Target, a CopC domain-containing protein from Alphaproteobacteria: MFKTILTLLFIFYANISFSHSQLTDILPKNNIVYTKKPPKIELTFRSKVKLIKIDLNRKSGETKNIKLNLNSYKERTKKFTLPMPNITSGKYEIFWRALSPDGHIIKGKSVFEVK

Starting antibody Fv: VH: EVQLVESGGGLVQPGGSLRLSCAASGFTSNVLSDNWVRQAPGKGLEWVGEIRRYAYIDTTHYAESVKGRFTISRDDSKNSLYLQMNSLKTEDTAVYYCARLTLIEIDDNGLHEGFDPWGQGTTVTVSS VL: DIVMTQTPLSLSVTPGQPASISCKSSQSFLDDYGYDDINWVLQKPGQSPQRLIYEVSDRFSGVPDRFSGSGSGTDFTLKISRVEAEDVGVYYCMQTDNGPTFGQGTKLEIK

Computed backbone of the complex, before any changes:
């Protein structure tokens, strides 16, 4: 029990701290409501990472996740710029995973809304 | 193409020790960890453990059924993975596979974690 | 540790009929970051496991569309819409998020 709780807390803490220190900027901005569809999705990291996957999900539940195309990003890089898919008004989530230079899988989530 | 070849299996008495080796030839990109997986006669696949490199430090993890008895190591100069098995029990009787957890390319949509490649297996029999 | 529980453990199907395999995980944290890392693999007799489905429902390249996956949370399903002779083998659900673990396997046979 104690070892399991401590291990989970350590893993959780490390993942949160590492993700926040690696990701320096994201567009669309987290927790922002936009009146016009943002033109792009952009992630900026402190170091070169391998972006493993990134999905756009509509929170209303009837549309499936949109898997974003990563063919332009075969090498590690600090900045990933992707075109915004053809989306409608609604609340959206972006989920992503990356392989950091030190071998950790880092994960992130951001949300935005389009009116 | 990468090939993994296991060796070192055999017959051993309960309480004994055995060391398995897995030699890799060729390169695999995007390797996350080296793993041992076993399959007891007539049973399903059971993950045994892994060795994974974080910031140039090898870190190991084991299934509860083998923790404290088995040790995974590797030698980069020989491109080899090892499983040291101590205090063997009859329930450790199985075919032992080495396998790599890798980031597998999926066409337009990035990468996904999966076991690729697998070795052919080496048989360990623990009986009196 | 996550425990993956499959049902049934054995399935005998007349060719052309559907098949369905259930997989239940002991924990639902697979949803914490918007990805369920549930995979399905097939081990044909005498072969290494081959990949079928990743992320619950997505087919690997070359996998026939008669294979489909679904589910969320702790409950996941693999369906084969029409079983063919080449589909025989043992099917495993597997997760990779918290140390890899396999279900017990489901042996599919032709009746």
């Amino acid at each position: 029990m104690f070892k399991t709780i401590l291990t989970l807390l350590f893993i959780f803490y490390a993942n949160i701290s590492f993700s926040h220190s690696q990701l320096t900027d994201i567009l669309p901005k987290n927790n922002i409501v936009y009146t016009k569809k943002p033109p792009k999705i952009e992630l900026t990291f402190r170091s070169k990472v391998k972006l493993i996957k990134i999905d756009l999900n509509r929170k209303s539940g009837e549309t499936k996740n949109i898997k974003l195309n990563l063919n332009s990003y075969k090498e590690r890089t600090k900045k990933f710029t992707l075109p915004m898919p053809n989306i409608t008004s609604g609340k959206y989530e972006i989920f992503w995973r990356a392989l950091s230079p030190d071998g950790h899988i880092i994960k992130g989530k951001s949300v935005f809304e389009v009116k | 193409e990468v090939q993994l070849v296991e060796s070192g299996g055999g017959l051993v008495q309960p309480g004994g020790s055995l060391r398995l080796s897995c030699a890799a030839s060729g390169f695999t990109s995007n390797v996350l960890s080296d793993n041992w997986v076993r399959q007891a006669p007539g049973k399903g696949l059971e993950w045994v453990g892994e060795i994974r490199r974080y910031a140039y430090i090898d870190t190991t993890h084991y299934a509860e059924s083998v923790k404290g008895r088995f040790t995974i190591s590797r030698d980069d100069s020989k491109n080899s993975l090892y499983l040291q098995m101590n205090s063997l029990k009859t329930e450790d009787t199985a075919v032992y596979y080495c396998a790599r957890l890798t980031l597998i390319e999926i066409d337009d949509n990035g990468l996904h974690e999966g076991f690729d490649p697998w070795g052919q297996g080496t048989t360990v029999t623990v009986s009196s | 540790d996550i425990v993956m529980t499959q049902t049934p453990l054995s399935l005998s199907v007349t060719p052309g009929q559907p098949a369905s395999i259930s997989c239940k995980s002991s924990q639902s944290f697979l949803d914490d970051y918007g990805y369920d890392d549930i995979n399905w693999v097939l081990q044909k007799p005498g072969q290494s496991p081959q990949r079928l489905i990743y992320e619950v429902s997505d087919r690997f390249s070359g996998v026939p569309d008669r294979f489909s996956g679904s589910g969320s949370g702790t409950d996941f399903t693999l369906k084969i819409s029409r079983v063919e002779a080449e589909d025989v083998g043992v099917y495993y659900c597997m997760q990779t998020d918290n140390g890899p673990t396999f279900g017990q396997g489901t042996k599919l046979e032709i009746k």

Binder residues carry HC (heavy chain) or LC (light chain), numbered sequentially along each chain rather than by an antibody scheme, and unprefixed residues belong to the target. All structures and binding effects here were computed, not measured.

The site was mostly β-strand and rich in basic side chains. In CDR-H3, HC L103 and HC L111 lay against I52, while HC L111 and HC D108 made backbone hydrogen bonds with I52 and L70, respectively. HC L32 touched L99, and HC Y54 and HC A55 in CDR-H2 met the stretch from D102 to H104. The light chain supplied acidic partners for K53, K67, R97 and K107, along with two CDR-L1 tyrosines. Each variant was compared with the reference, meaning the best design up to that point, initially this Fv.

The first variant carried LC D37F, and the predicted verdict was strongly destabilizing for binding. This CDR-L1 aspartate had formed a salt bridge with R97, and with phenylalanine there the complex could not be modelled reliably. Losing the charge, adding a bulky ring, or both could have been responsible.

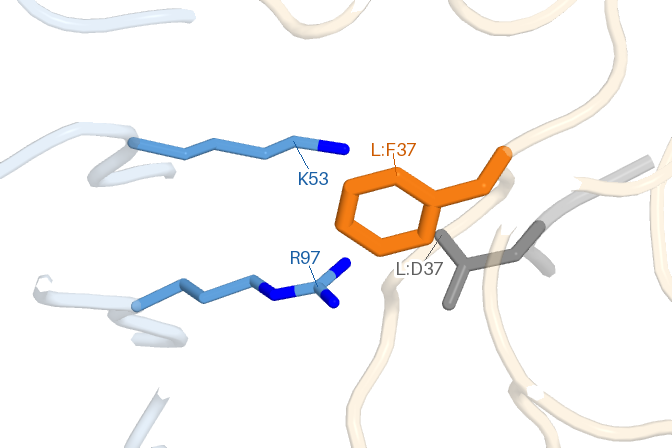
LC D37F near K53 and R97, with the old side chain in gray, the new one in orange and target residues in blue. These views use one predicted model apiece and draw its polar contacts as dashes; the text follows the consensus of the predictions, so the two can differ.

Relative to the reference, LC Y33W with LC D97Y seemed to strongly disfavor complex formation in the prediction. Both original residues had engaged K107, the CDR-L1 tyrosine by packing and the CDR-L3 aspartate by a salt bridge. No dependable pose emerged. Disturbing two partners of one lysine was a plausible cause, but neither substitution was tested alone.

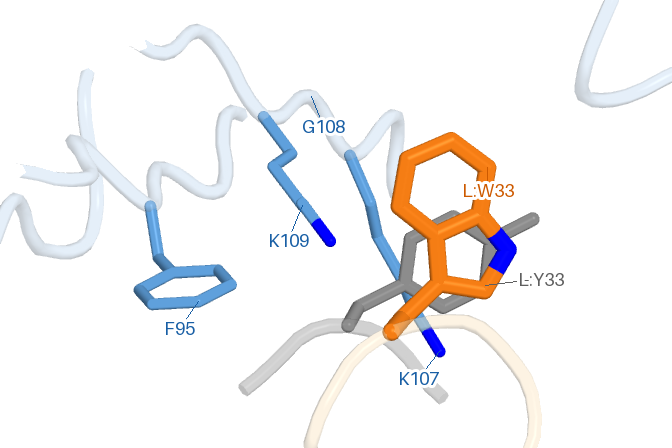
LC Y33W near F95, K107, G108 and K109, with the variant laid onto the earlier design's pose.

With HC G110Y and HC L111D, the binder was predicted to hold the target far less firmly. In CDR-H3, the glycine had only grazed I52 and L70, whereas the leucine had rested against K50 and I52. The variant's placement was too uncertain to read contacts from. A carboxylate would probably suit hydrophobic I52 poorly, though the tyrosine might also have been hard to fit.

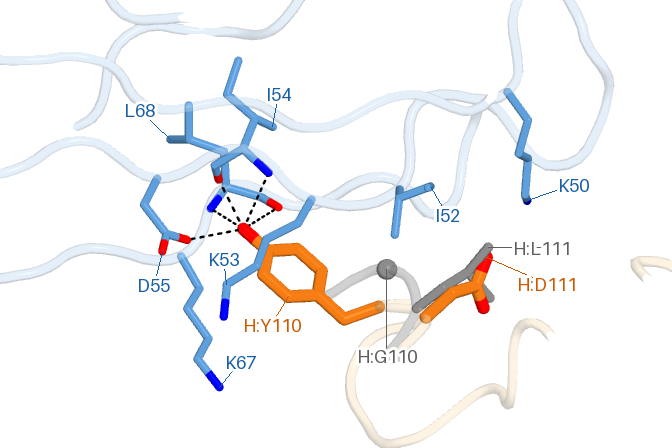
HC G110Y and HC L111D beside K50, I52 through D55, K67 and L68.

What HC G110Q did, basically, was boost predicted binding by a large margin, and it became the reference. Where glycine had offered almost nothing, glutamine lay against K53 and L70 and hydrogen-bonded to D55 and to the backbones of I54 and L68. Nearby, HC D108 gained a hydrogen bond to N69, and HC N109 shifted from K67 to L70 and N71. A slender side chain ending in an amide, which both donates and accepts hydrogen bonds, apparently suited this polar space between strand and loop.

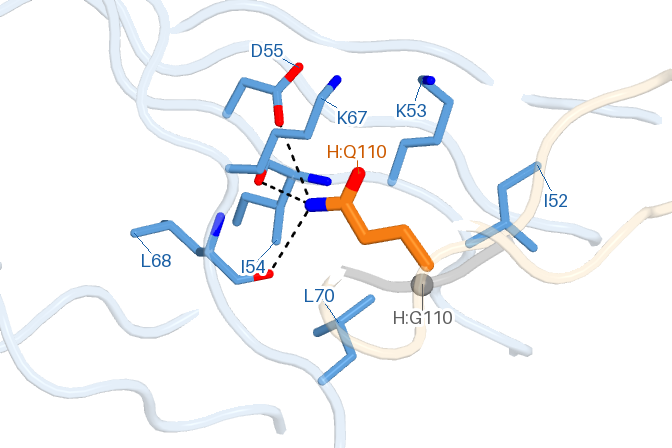
HC G110Q among K53, I54, D55, L68 and L70.

Carrying LC Y54N, the binder formed a predicted interaction much weaker than that of the reference. This framework tyrosine had only brushed K67, and asparagine made no consistent target contact. The losses appeared in CDR-H3, where HC D108 gave up its hydrogen bond to N69, HC Q110 its packing with L70, and HC H112 its packing with K53, although HC Q110 picked up K67. The ring may have helped support that loop.

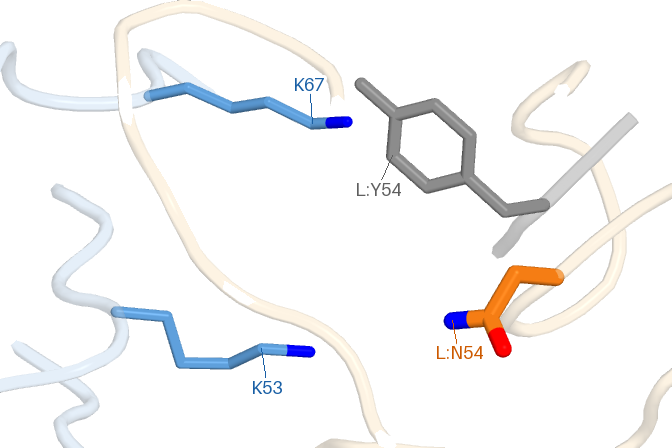
LC Y54N near K53 and K67.

The next variant, HC N109L, was computed to be destabilizing for binding. The CDR-H3 asparagine had touched L70 and N71 and hydrogen-bonded to the latter. Leucine instead leaned on N69 and made a backbone hydrogen bond with L70, while HC D108 lost its own contacts with both residues. A new salt bridge from LC D37 to K107 evidently did not compensate. The amide had probably helped align CDR-H3 with this target loop.

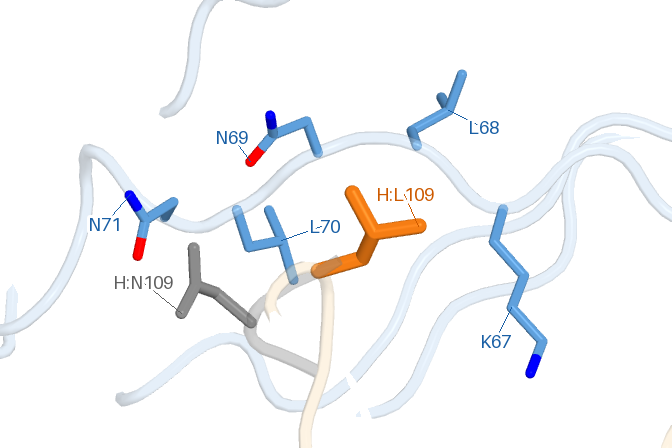
HC N109L beside the stretch from K67 to N71.

Relative to the reference, HC L103F with HC N109D appeared to strongly disfavor the modelled complex. These CDR-H3 substitutions replaced a leucine resting on I52 and the asparagine bonded to N71, and left no trustworthy pose. Phenylalanine is bulkier than leucine, and aspartate trades a hydrogen-bond donor for a charge, so either could have contributed.

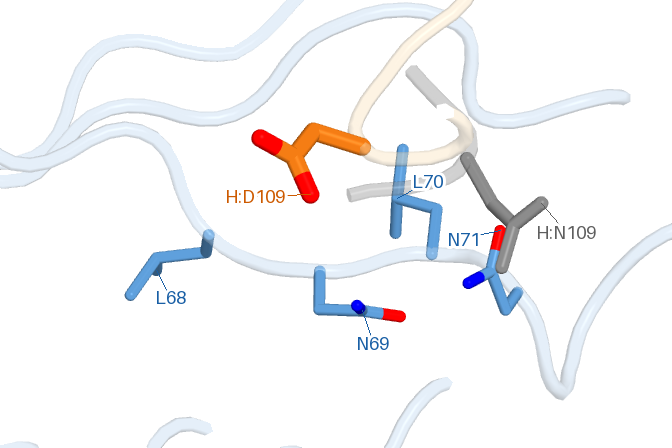
HC N109D beside L68, N69, L70 and N71.

With HC Y54N and HC L103Y, the binder was expected to hold the target much less firmly. The pair removed the CDR-H2 ring lying on G103 and H104 and put a larger, more polar residue at the CDR-H3 position facing I52. The binding mode was again unresolved, and the two effects could not be separated.

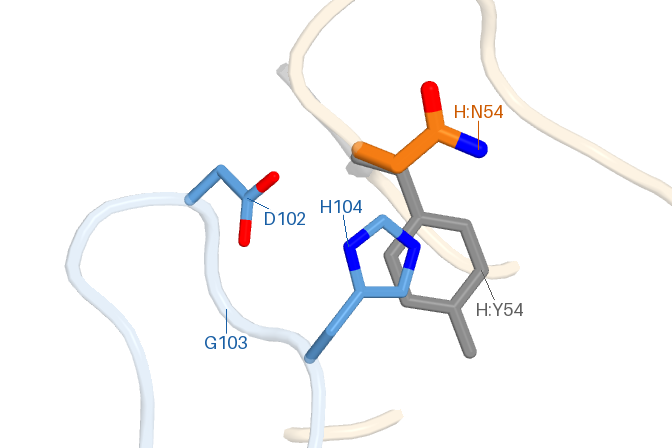
HC Y54N near D102, G103 and H104.

What HC N109R did was sharply reduce predicted binding. Like leucine before it, arginine settled against N69 without reproducing the asparagine's hydrogen bond to N71, and HC D108 again lost its hold on N69 and L70. HC E105 gained a salt bridge with K74, to no net benefit. Similar disruption from a hydrophobic and a basic residue suggested that this position preferred a compact amide.

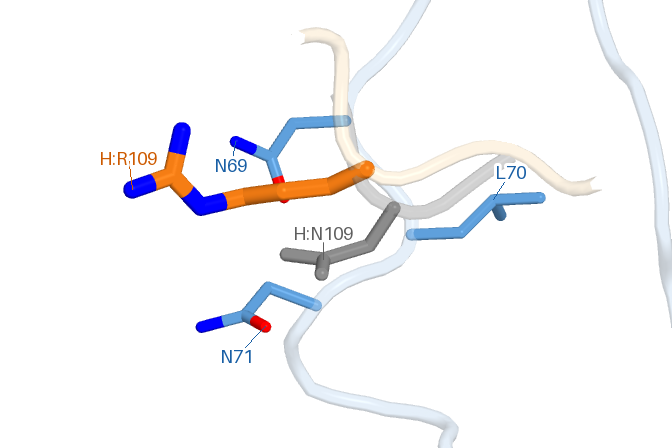
HC N109R beside N69, L70 and N71.

Carrying HC L103P, the binder had a far weaker computed interaction than the reference. The leucine had covered I52, and the proline variant could not be placed with any certainty. Proline has less reach, lacks a backbone NH and restricts the chain, so it may have both removed the packing and distorted CDR-H3.

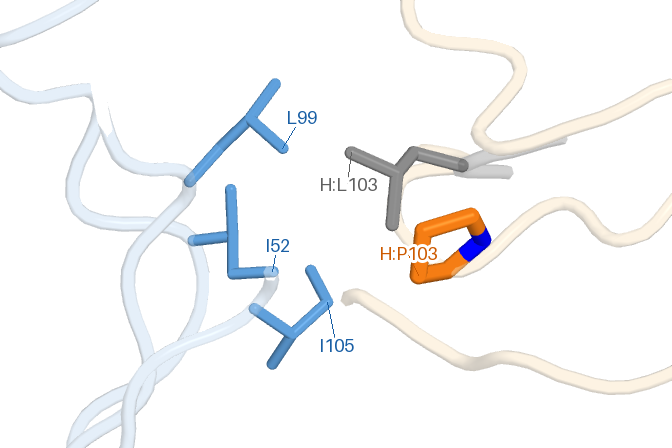
HC L103P near I52, L99 and I105.

For the variant combining HC D108Y and LC Y35D, the prediction was stabilizing for binding, and both substitutions entered the reference. In CDR-H3, HC Y108 kept the backbone hydrogen bond with L70 and exchanged the aspartate's N69 contacts for packing against K67. In CDR-L1, LC Y35 had touched K53, D55, F95 and R97, with hydrogen bonds to D55 and the F95 backbone, whereas LC D35 only skimmed N57 and R97. Elsewhere, LC E55 gained a salt bridge with R97 and HC H112 came away from K53.

The contacts alone did not explain the gain, since so much packing disappeared. A ring along the K67 side chain and an extra acid near the basic strands might each have helped, but neither could be credited separately.

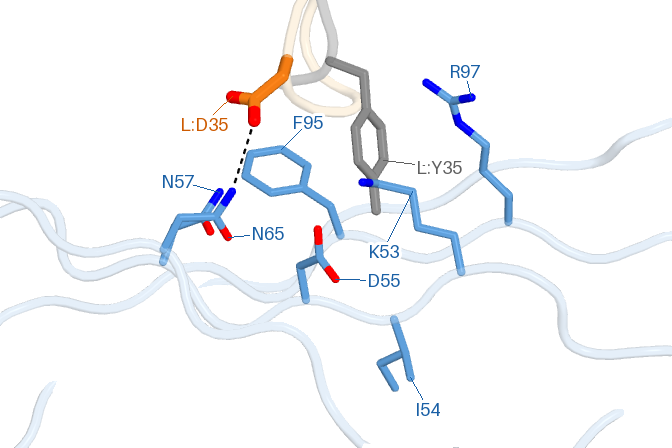
LC Y35D near K53, D55, N57, F95 and R97.

Relative to this new reference, HC Y54R with LC D36L seemed to disfavor complex formation in the model. The CDR-H2 arginine still touched H104 and hydrogen-bonded to it and to the G103 backbone, but lacked the tyrosine's packing against G103. HC A55 gained packing with D102. In CDR-L1, neither LC D36 nor its replacement made lasting target contact, although an indirect effect remained possible.

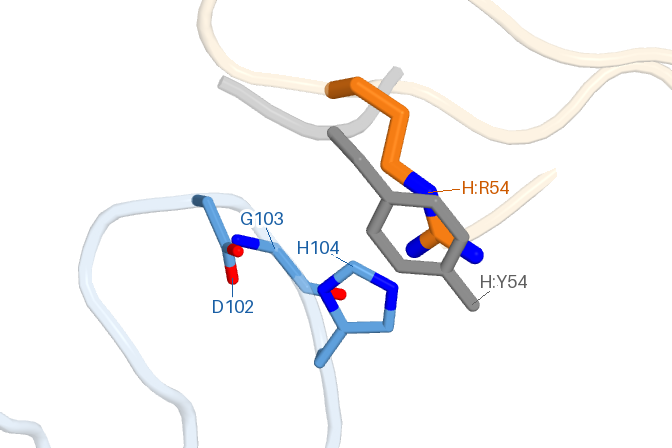
HC Y54R near D102, G103 and H104, with the old binder laid onto the new pose.

With HC Y54H and HC H112W, the binder was predicted to hold the target about as firmly, so the reference stayed. The new histidine traded G103 and H104 for packing and a backbone-directed hydrogen bond at D102. In CDR-H3, tryptophan lay against K53 and R97, where HC H112 had hardly reached R97. Other contacts appeared too, including a hydrogen bond from HC Q110 to K53, but HC A55 lost its backbone bond with D102 and LC E55 its salt bridge with R97. Gains and losses may have cancelled.

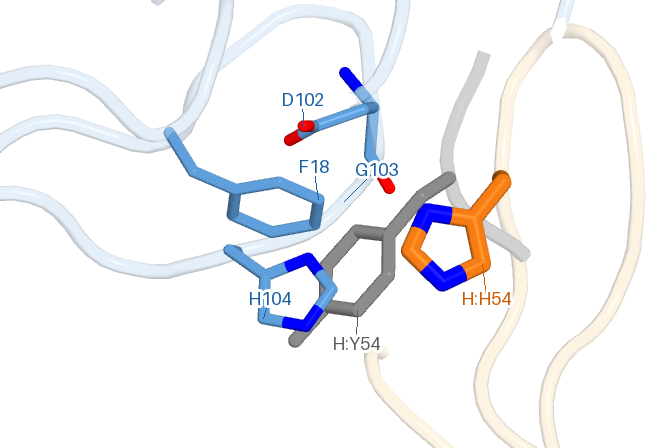
HC Y54H near F18, D102, G103 and H104, with the old binder laid onto the new pose.

What HC Y54R did on its own was reduce predicted binding. Arginine again touched H104 and hydrogen-bonded to the G103 backbone, while HC N109 switched its hydrogen bond from N71 to the L70 backbone. LC D36L was therefore not needed to explain the earlier decline. A flat ring seemed to serve this spot better than a flexible cation, even one that added a hydrogen bond.

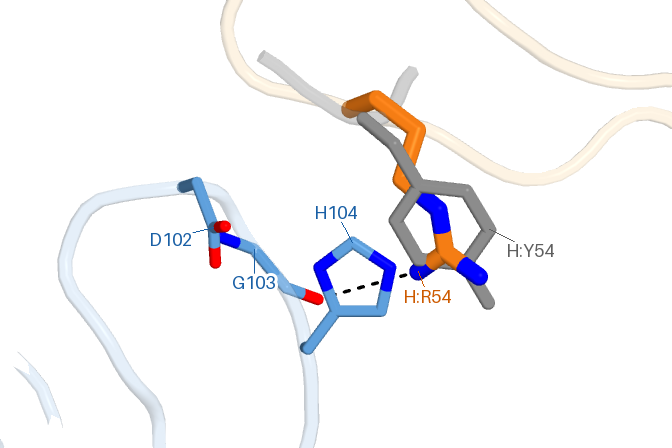
HC Y54R beside D102, G103 and H104.

Carrying HC L111Y and LC G99L, the binder formed a predicted interaction that roughly matched the reference, and neither substitution was kept. Tyrosine preserved the leucine's packing with K50 and I52 and its backbone bond with I52, while the CDR-L3 position had no stable target contact before or after. HC N109 rearranged its hydrogen bonds, and LC E55 lost its bridge to R97. The surface around I52 apparently tolerated a ring here, at least in this pairing.

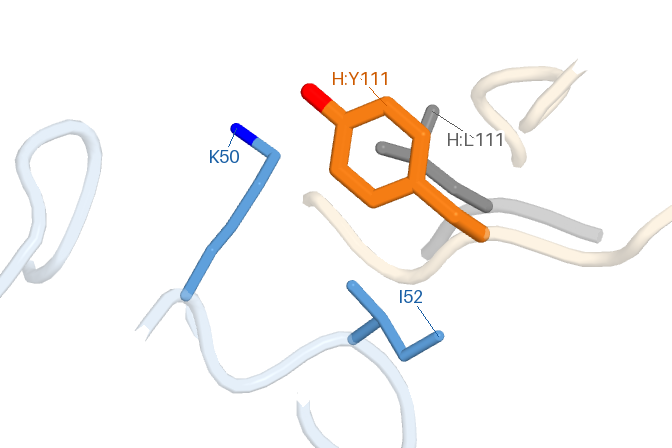
HC L111Y beside K50 and I52, with the old binder laid onto the new pose.

The LC E55D variant was computed to be stabilizing for binding and became the reference. The CDR-L2 glutamate had bridged to K53, K67 and R97, but also sat close to the target's own D55. The shorter aspartate kept the K53 and R97 salt bridges without that like-charge approach. HC N109 exchanged its N71 hydrogen bond for bonds to N69 and K74, and HC L32 gained packing with L99. Relief of repulsion plausibly outweighed the lost K67 bridge and K53 packing.

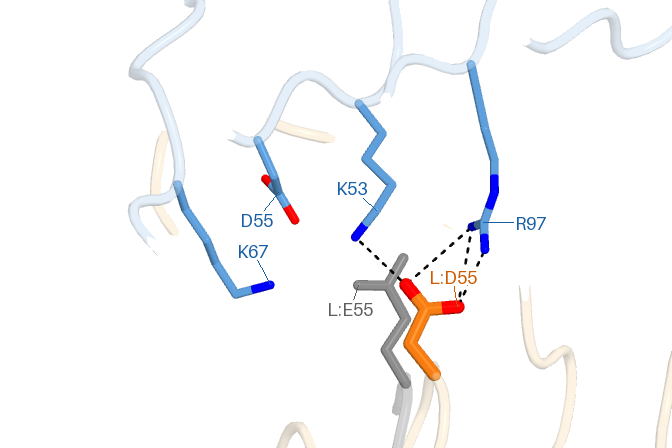
LC E55D among target residues K53, D55, K67 and R97.

That variant was the best overall, combining HC D108Y, HC G110Q, LC Y35D and LC E55D. It was predicted to bind far better than the starting Fv, with a confidently modelled interface. In this model LC D35 had become well engaged, lying against F95 and K107 and forming salt bridges with R97 and K107.

Final design: VH: EVQLVESGGGLVQPGGSLRLSCAASGFTSNVLSDNWVRQAPGKGLEWVGEIRRYAYIDTTHYAESVKGRFTISRDDSKNSLYLQMNSLKTEDTAVYYCARLTLIEIDYNQLHEGFDPWGQGTTVTVSS VL: DIVMTQTPLSLSVTPGQPASISCKSSQSFLDDYGDDDINWVLQKPGQSPQRLIYDVSDRFSGVPDRFSGSGSGTDFTLKISRVEAEDVGVYYCMQTDNGPTFGQGTKLEIK

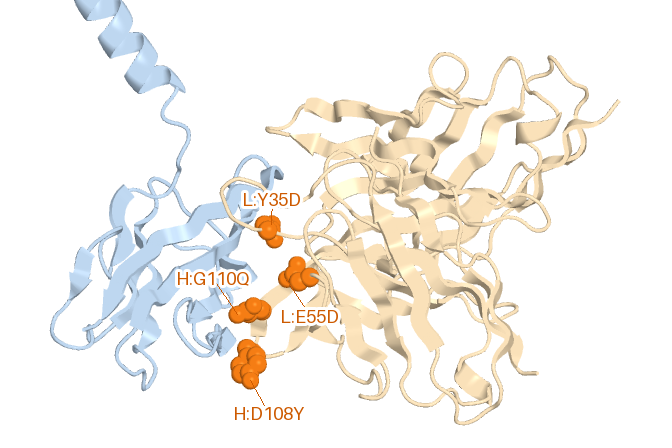
The whole final complex, with the target in pale blue, the binder in pale orange and side chains that differ from the start as orange spheres.

Taken together, the predictions favored a CDR-H3 that paired its backbone with I52 and L70 and placed glutamine at HC 110 to reach I54, D55 and L68, the substitution with the largest gain. Around it they favored asparagine at HC 109, leucine at HC 103 and a sizeable packing residue at HC 111, either leucine or possibly tyrosine. Tyrosine at HC 108 was favored together with aspartate at LC 35. Rings were worth keeping at HC 54, against G103 and H104, and at LC 54, despite little direct contact there. The target's basic side chains were best met by aspartates, with LC 31, 35, 37, 55 and 58 collectively covering K53, K67, R97 and K107.

The predictions argued against phenylalanine at LC 37, proline at HC 103, leucine or arginine at HC 109, arginine at HC 54 and asparagine at LC 54. Aromatics at HC 103, aspartate at HC 111 and changes to the partners of K107 at LC 33 and LC 97 also looked risky, though only in paired substitutions. Acidic side chains appeared to work best when they reached the lysines and R97 while staying clear of the target's D55.